User: A tyrosine on one of the target's helices lies against the CDR3 loop of my nanobody. The target is a relaxase/mobilisation nuclease domain from Bacillota.

Target sequence: MKSLSQDMENINTINKYREIYKYHKKNPEDKQFAEEYYSELSVYKIAAKEILENYKKLPNTKEILSKLDELQEKKNTLMQEYSLNKEQLSYLVQCEKNYKKYYGIDVER

Starting nanobody: QLQLVESGGGLVQAGGSMRLSCAASRNIGSDAMGWHRQAPGKQRELVAKIYRDSTSYADSVKGRFTISRDNTKNTVYLQMNSLKVEDTAVYYCAAFDLRAQRRYWGQGTQVTVSS

A model of the two together, with the target as the first chain:
Amino acid sequence: MKSLSQDMENINTINKYREIYKYHKKNPEDKQFAEEYYSELSVYKIAAKEILENYKKLPNTKEILSKLDELQEKKNTLMQEYSLNKEQLSYLVQCEKNYKKYYGIDVER
Amino acid sequence: QLQLVESGGGLVQAGGSMRLSCAASRNIGSDAMGWHRQAPGKQRELVAKIYRDSTSYADSVKGRFTISRDNTKNTVYLQMNSLKVEDTAVYYCAAFDLRAQRRYWGQGTQVTVSS
């Protein structure tokens, strides 16, 4: 309960394997997946249990972990949108460069 | 939709080395990737897997096989050293697209280890 280093490692484990755990929960009939990822699922479950035990005195600990999971999904979605917008911006910047070069605007080499 | 193409298989003498490659049709940095093999008359078995910075191996290949990934080439590798006759199998690249909840397989590449 006292080790912040252990808590950080458990949280890192939860974040690392969250998508593997979510697949298993949504697809319990896929037994091949459960066998192949048994170790990752086990380590996730242990880490999640230890976090819940360490913070059981706090109200809504399960709700807090659920909100962290939700926020991680939002972050991933926003990062994907950011990456697409960045690619689109890079394309438009290249188009602007080509336009300036082609129509007599003085550009470096 | 994800396409996987294995290459690098062939004939090798026991004790030799071989590297298999699995080229993916898109970025695979978020996928759970693995190599499986199926020997004649046996069930397909997991050999090695990689997900983010974590790797894992079947006991029969630990210390001899290494899985790695080059995200700039969308490629997963299996380096096989100290090959044994019992490593003879068709080797398959596999991917789990965890967000799409789909499993993809390559066509397989034959590895034959002669004594």

How do they fit together?

Model: That tyrosine is the target's Y23, numbering each chain sequentially rather than by an antibody scheme. With I20, F33 and Y37 it forms a largely hydrophobic helical surface, which the nanobody's loops cover. Around it, target K16, D30 and E40 form salt bridges with the binder. All structures and binding effects here are computed, with nothing measured experimentally.

User: What does F96->I in the binder's CDR3 do?

Model: Predicted binding is stronger. Phenylalanine rests against target Y23, F33 and Y37, while isoleucine keeps only Y23 and F33. Binder R103 also loses its hydrogen bond to target Q32. Lost contacts don't explain the gain, though the smaller side chain may fit more comfortably. This variant becomes the incumbent, the design to build on and compare against.

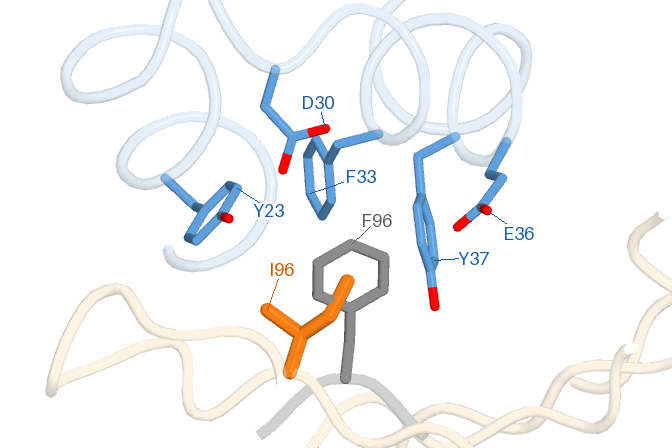
F96->I near target Y23, F33 and Y37, with the old side chain gray, the new one orange and target residues blue. Here and below, any dashes link polar atoms that lie close in one sampled model; the text counts only contacts that most of the models share.

User: And R103->I, further along CDR3?

Model: It is predicted to diminish binding greatly. In the incumbent, arginine forms salt bridges with target D30 and E36, whereas the variant cannot be placed reliably. A hydrocarbon side chain presumably leaves those acids without a partner.

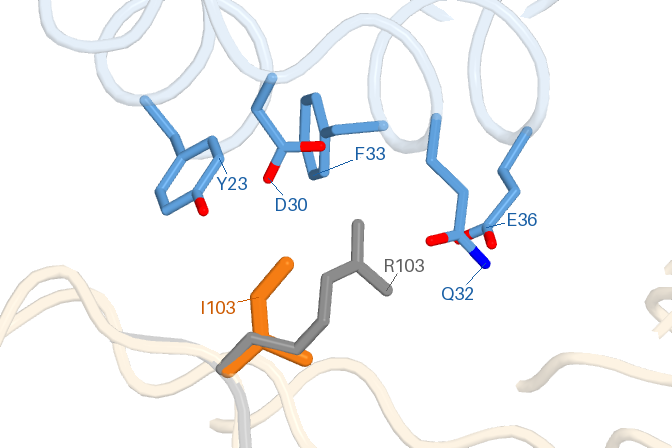
R103->I laid onto the incumbent's pose, near target D30, Q32 and E36.

User: What about S54->F in CDR2?

Model: Predicted binding is about the same, so serine stays. Its hydrogen bonds to target K16 and Y17 give way to ring packing against K16. Binder D53 loses its salt bridge to K16, and binder Y51 and L98 lose touch with target Y17 and F33, respectively. The new packing may offset these losses.

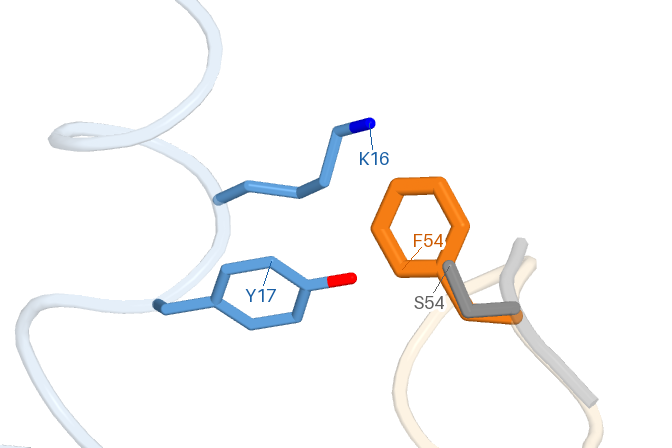
S54->F beside target K16 and Y17.

User: How does R102->S in CDR3 fare?

Model: It leaves predicted binding essentially unchanged and is not kept. Both side chains only graze target Y23, which suggests that this position contributes little.

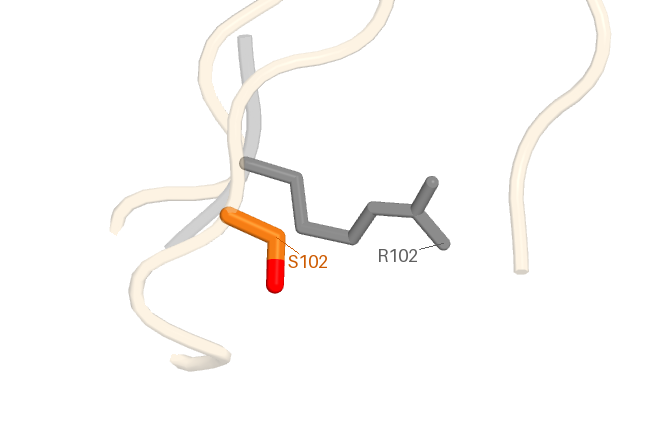
R102->S, with no target residue near enough to draw.

User: What happens with L98->N in the same loop?

Model: Predicted binding is weaker. Leucine nestles among target E19, I20, Y23 and F33, but no dependable arrangement emerges with asparagine. Although similar in size, its amide prefers water or hydrogen-bond partners and probably suits this greasy patch poorly.

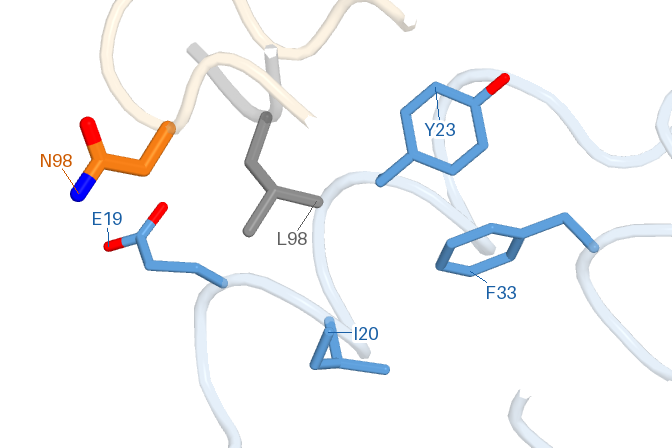
L98->N among target E19, I20, Y23 and F33.

User: And A32->R in CDR1?

Model: This substitution is predicted to diminish binding. Alanine's methyl group touches target Y37, and the arginine variant's placement is uncertain. There may be too little room here for a long, charged side chain.

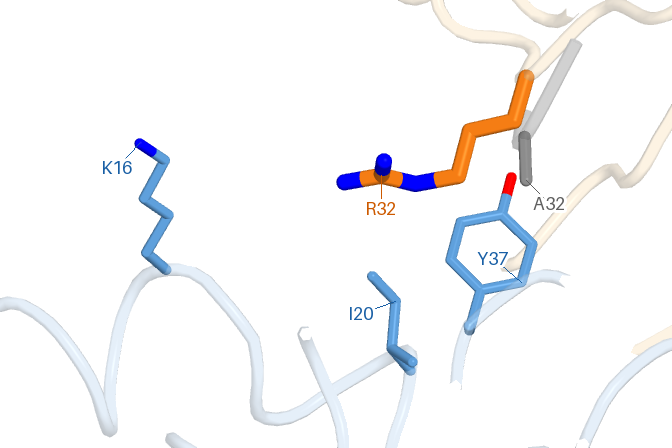
A32->R near target K16, I20 and Y37.

User: What about A32->I?

Model: Predicted binding is much weaker. Where alanine sits against target Y37, isoleucine yields no trustworthy pose, so charge cannot be the only difficulty here. Branching close to the backbone may be harder to accommodate than arginine's flexible chain.

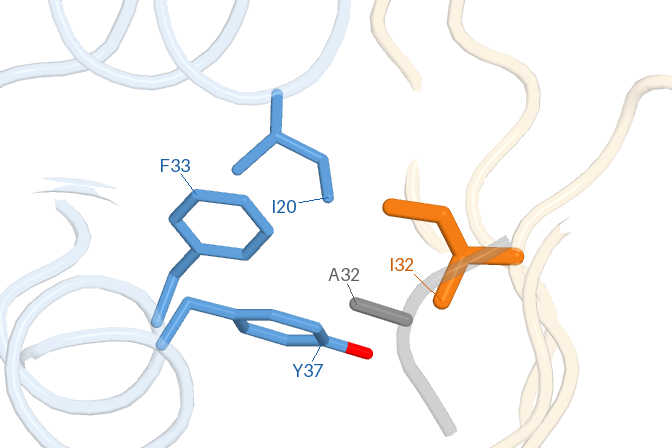
A32->I near target I20, F33 and Y37.

User: What does R52->G in CDR2 do?

Model: There is little change in predicted binding, and arginine stays. It only brushes target N15 and K16, while glycine makes no consistent contact, so there seems to be little to lose in this incumbent.

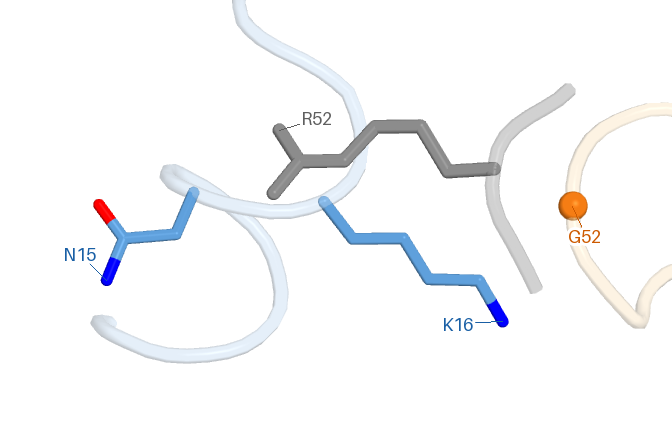
R52->G beside target N15 and K16.

User: How about L98->Q?

Model: With glutamine, predicted binding is weaker. Leucine's fit against target E19, I20, Y23 and F33 gives way to an uncertain placement. Glutamine is longer than asparagine yet also falls short, which points to polarity as their shared problem.

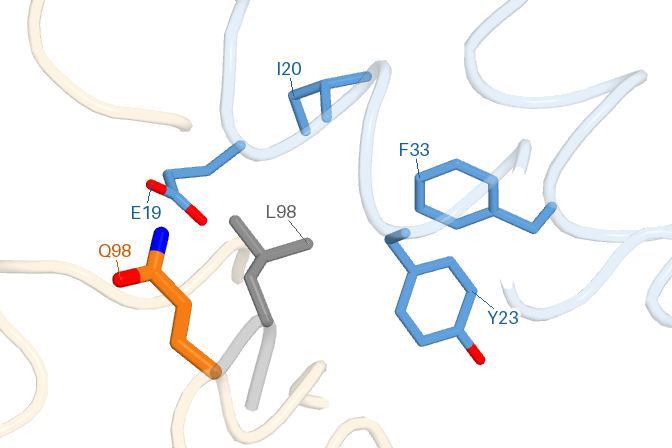
L98->Q laid onto the incumbent's pose, among target E19, I20, Y23 and F33.

User: And Q101->L in CDR3?

Model: Predicted binding holds roughly level, so the incumbent stands. Leucine retains glutamine's packing against target Y23 and K26 but cannot make its hydrogen bond to N27. Added hydrophobic character may compensate.

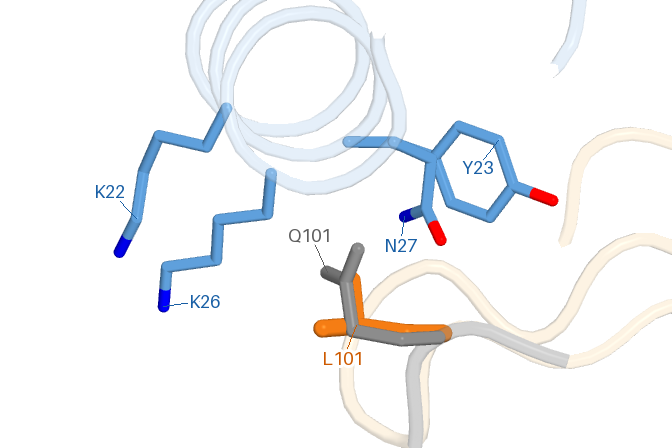
Q101->L near target Y23, K26 and N27.

User: What comes of R103->K?

Model: It is predicted to boost binding greatly, and joins I96 in the new incumbent. Arginine pairs with target D30 and E36, lysine with D30 alone. Elsewhere, binder R52 now leans on target K16 and hydrogen-bonds to its backbone. Taken with the isoleucine variant, this suggests that positive charge matters here, and that lysine's slimmer tip may let the whole nanobody settle better.

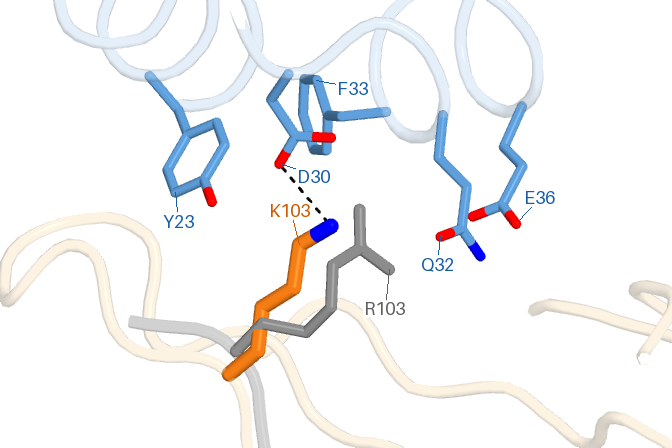
R103->K near target D30, Q32 and E36.

User: How does A32->P compare?

Model: Predicted binding is far weaker. Proline keeps alanine's contact with target Y37 and reaches I20, while binder Y51 gains a hydrogen bond to the target's K16 backbone. However, binder S54 loses its hydrogen bond to target Y17, and binder L98 parts from target F33. The rigid ring may shift the loops, consistent with a position that tolerates little beyond alanine.

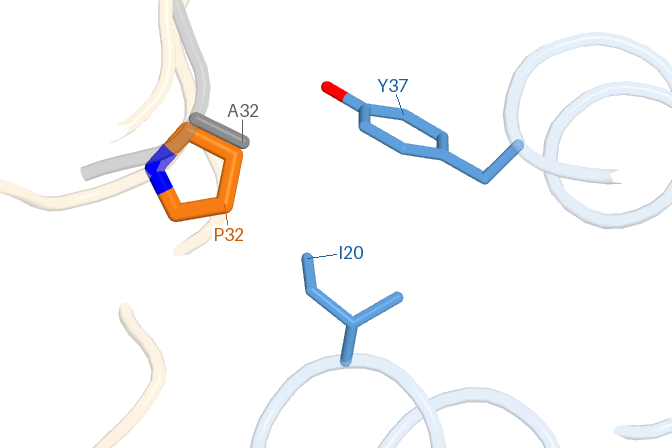
A32->P beside target I20 and Y37.

User: And L98->P?

Model: Proline here is predicted to diminish binding sharply. Leucine covers target E19, I20, Y23 and F33, whereas this variant finds no convincing position. Proline is nonpolar, but it probably lacks leucine's reach and may bend CDR3 out of shape.

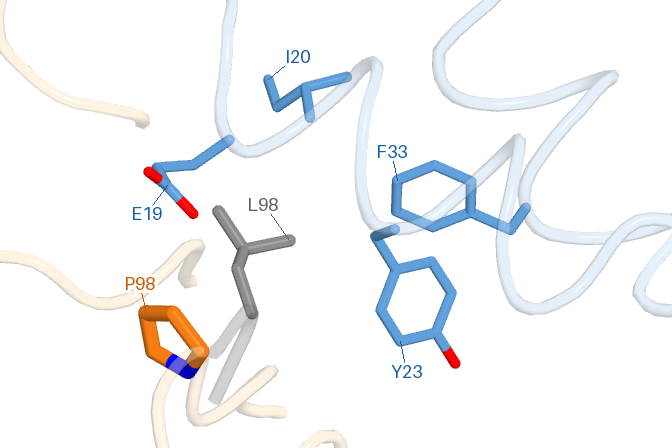
L98->P laid onto the incumbent's pose, among target E19, I20, Y23 and F33.

User: What about Q101->S?

Model: Predicted binding is stronger, and this variant becomes the incumbent. Serine keeps the contact with target Y23 and the hydrogen bond to N27, but gives up packing against K26. That target lysine now hydrogen-bonds to the backbone of binder R99, while binder R52 and S54 lose their hydrogen bonds to target K16. A short polar side chain may let the loop approach more closely than glutamine or leucine does.

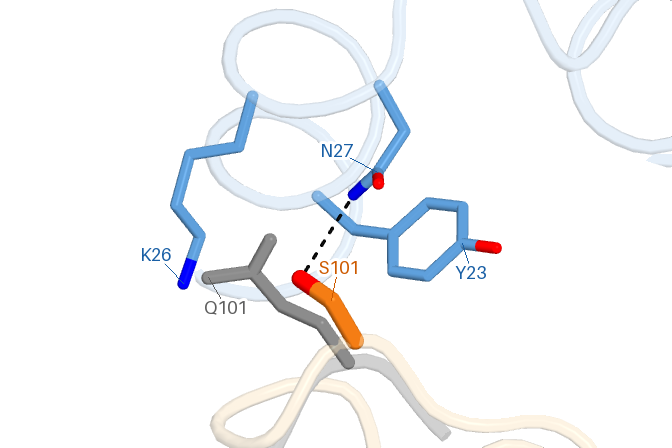
Q101->S near target Y23, K26 and N27.

User: What does Y51->M in CDR2 do?

Model: It is predicted to diminish binding greatly. Tyrosine spans target Y17 and I20, but methionine touches only I20, and the salt bridge from binder D53 to target K16 disappears. The broad ring plausibly both covers the helix and holds CDR2 in place.

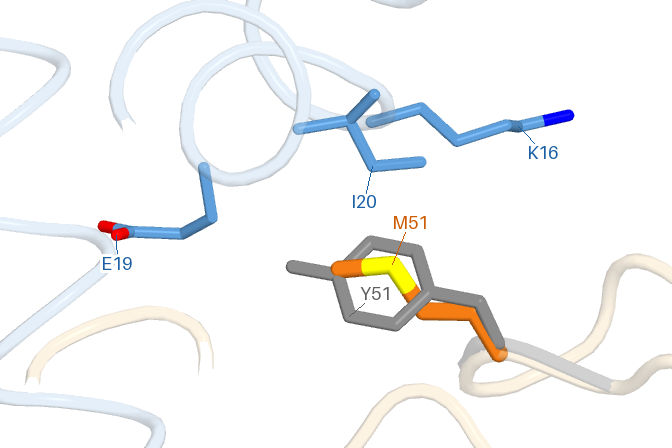
Y51->M with the old binder laid onto the new pose, near target K16, E19 and I20.

User: How does L98->N fare in this incumbent?

Model: Predicted binding is much weaker, a steeper drop than in the earlier background. Leucine still lies among target E19, I20, Y23 and F33, and asparagine again leaves the pose unresolved. Lost hydrophobic packing is the likely cause, though the contacts don't explain the larger penalty.

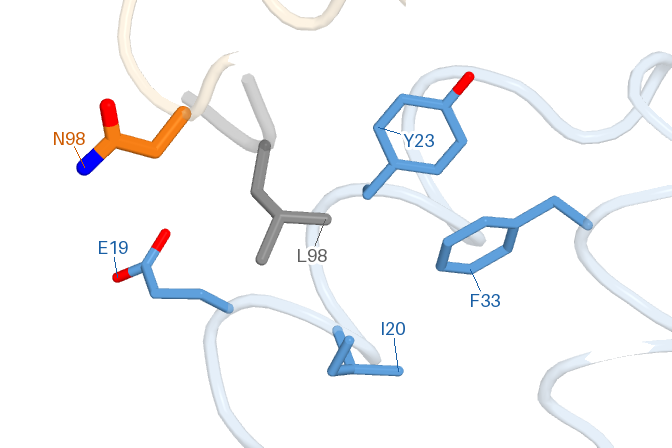
L98->N laid onto the incumbent's pose, among target E19, I20, Y23 and F33.

User: Which variant ranks highest overall?

Model: The one carrying F96->I, R103->K and Q101->S. Its predicted binding is much stronger than the starting nanobody's, with moderate confidence in the modelled interface.

Its sequence is: QLQLVESGGGLVQAGGSMRLSCAASRNIGSDAMGWHRQAPGKQRELVAKIYRDSTSYADSVKGRFTISRDNTKNTVYLQMNSLKVEDTAVYYCAAIDLRASRKYWGQGTQVTVSS

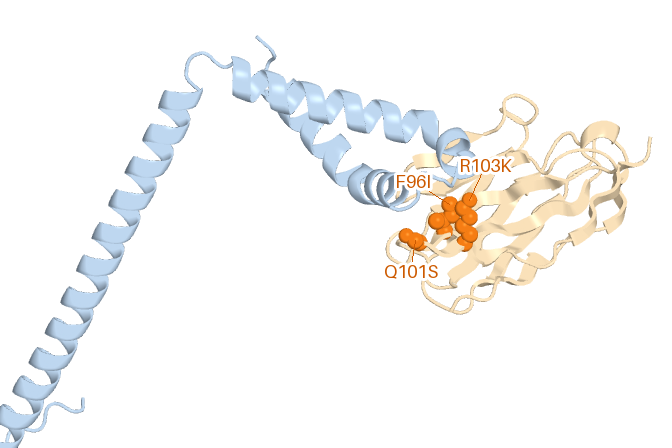
The whole final complex, with the target pale blue, the binder pale orange and side chains that differ from the start as orange spheres.

User: What does this target want from a binder?

Model: The predictions favor a closely fitted hydrophobic center. On the binder, that means isoleucine over phenylalanine at 96 and leucine at 98 against target Y23 and F33, tyrosine at 51 across target Y17 and I20, and a small alanine at 32 against target Y37.

At the rim, they favor lysine at binder position 103 facing target D30, and serine at 101 beside target N27. Binder H36, K49 and D53 add polar links to target E36, E40 and K16, respectively, though no substitution probes them. Binder positions 52, 54 and 102 tolerate the substitutions tried, but R52 gains contacts in later variants and may be less forgiving there.

The predictions argue against amides or proline at 98, larger or more rigid residues at 32, trading the ring at 51 for methionine, and replacing the positive charge at 103 with a hydrophobic side chain.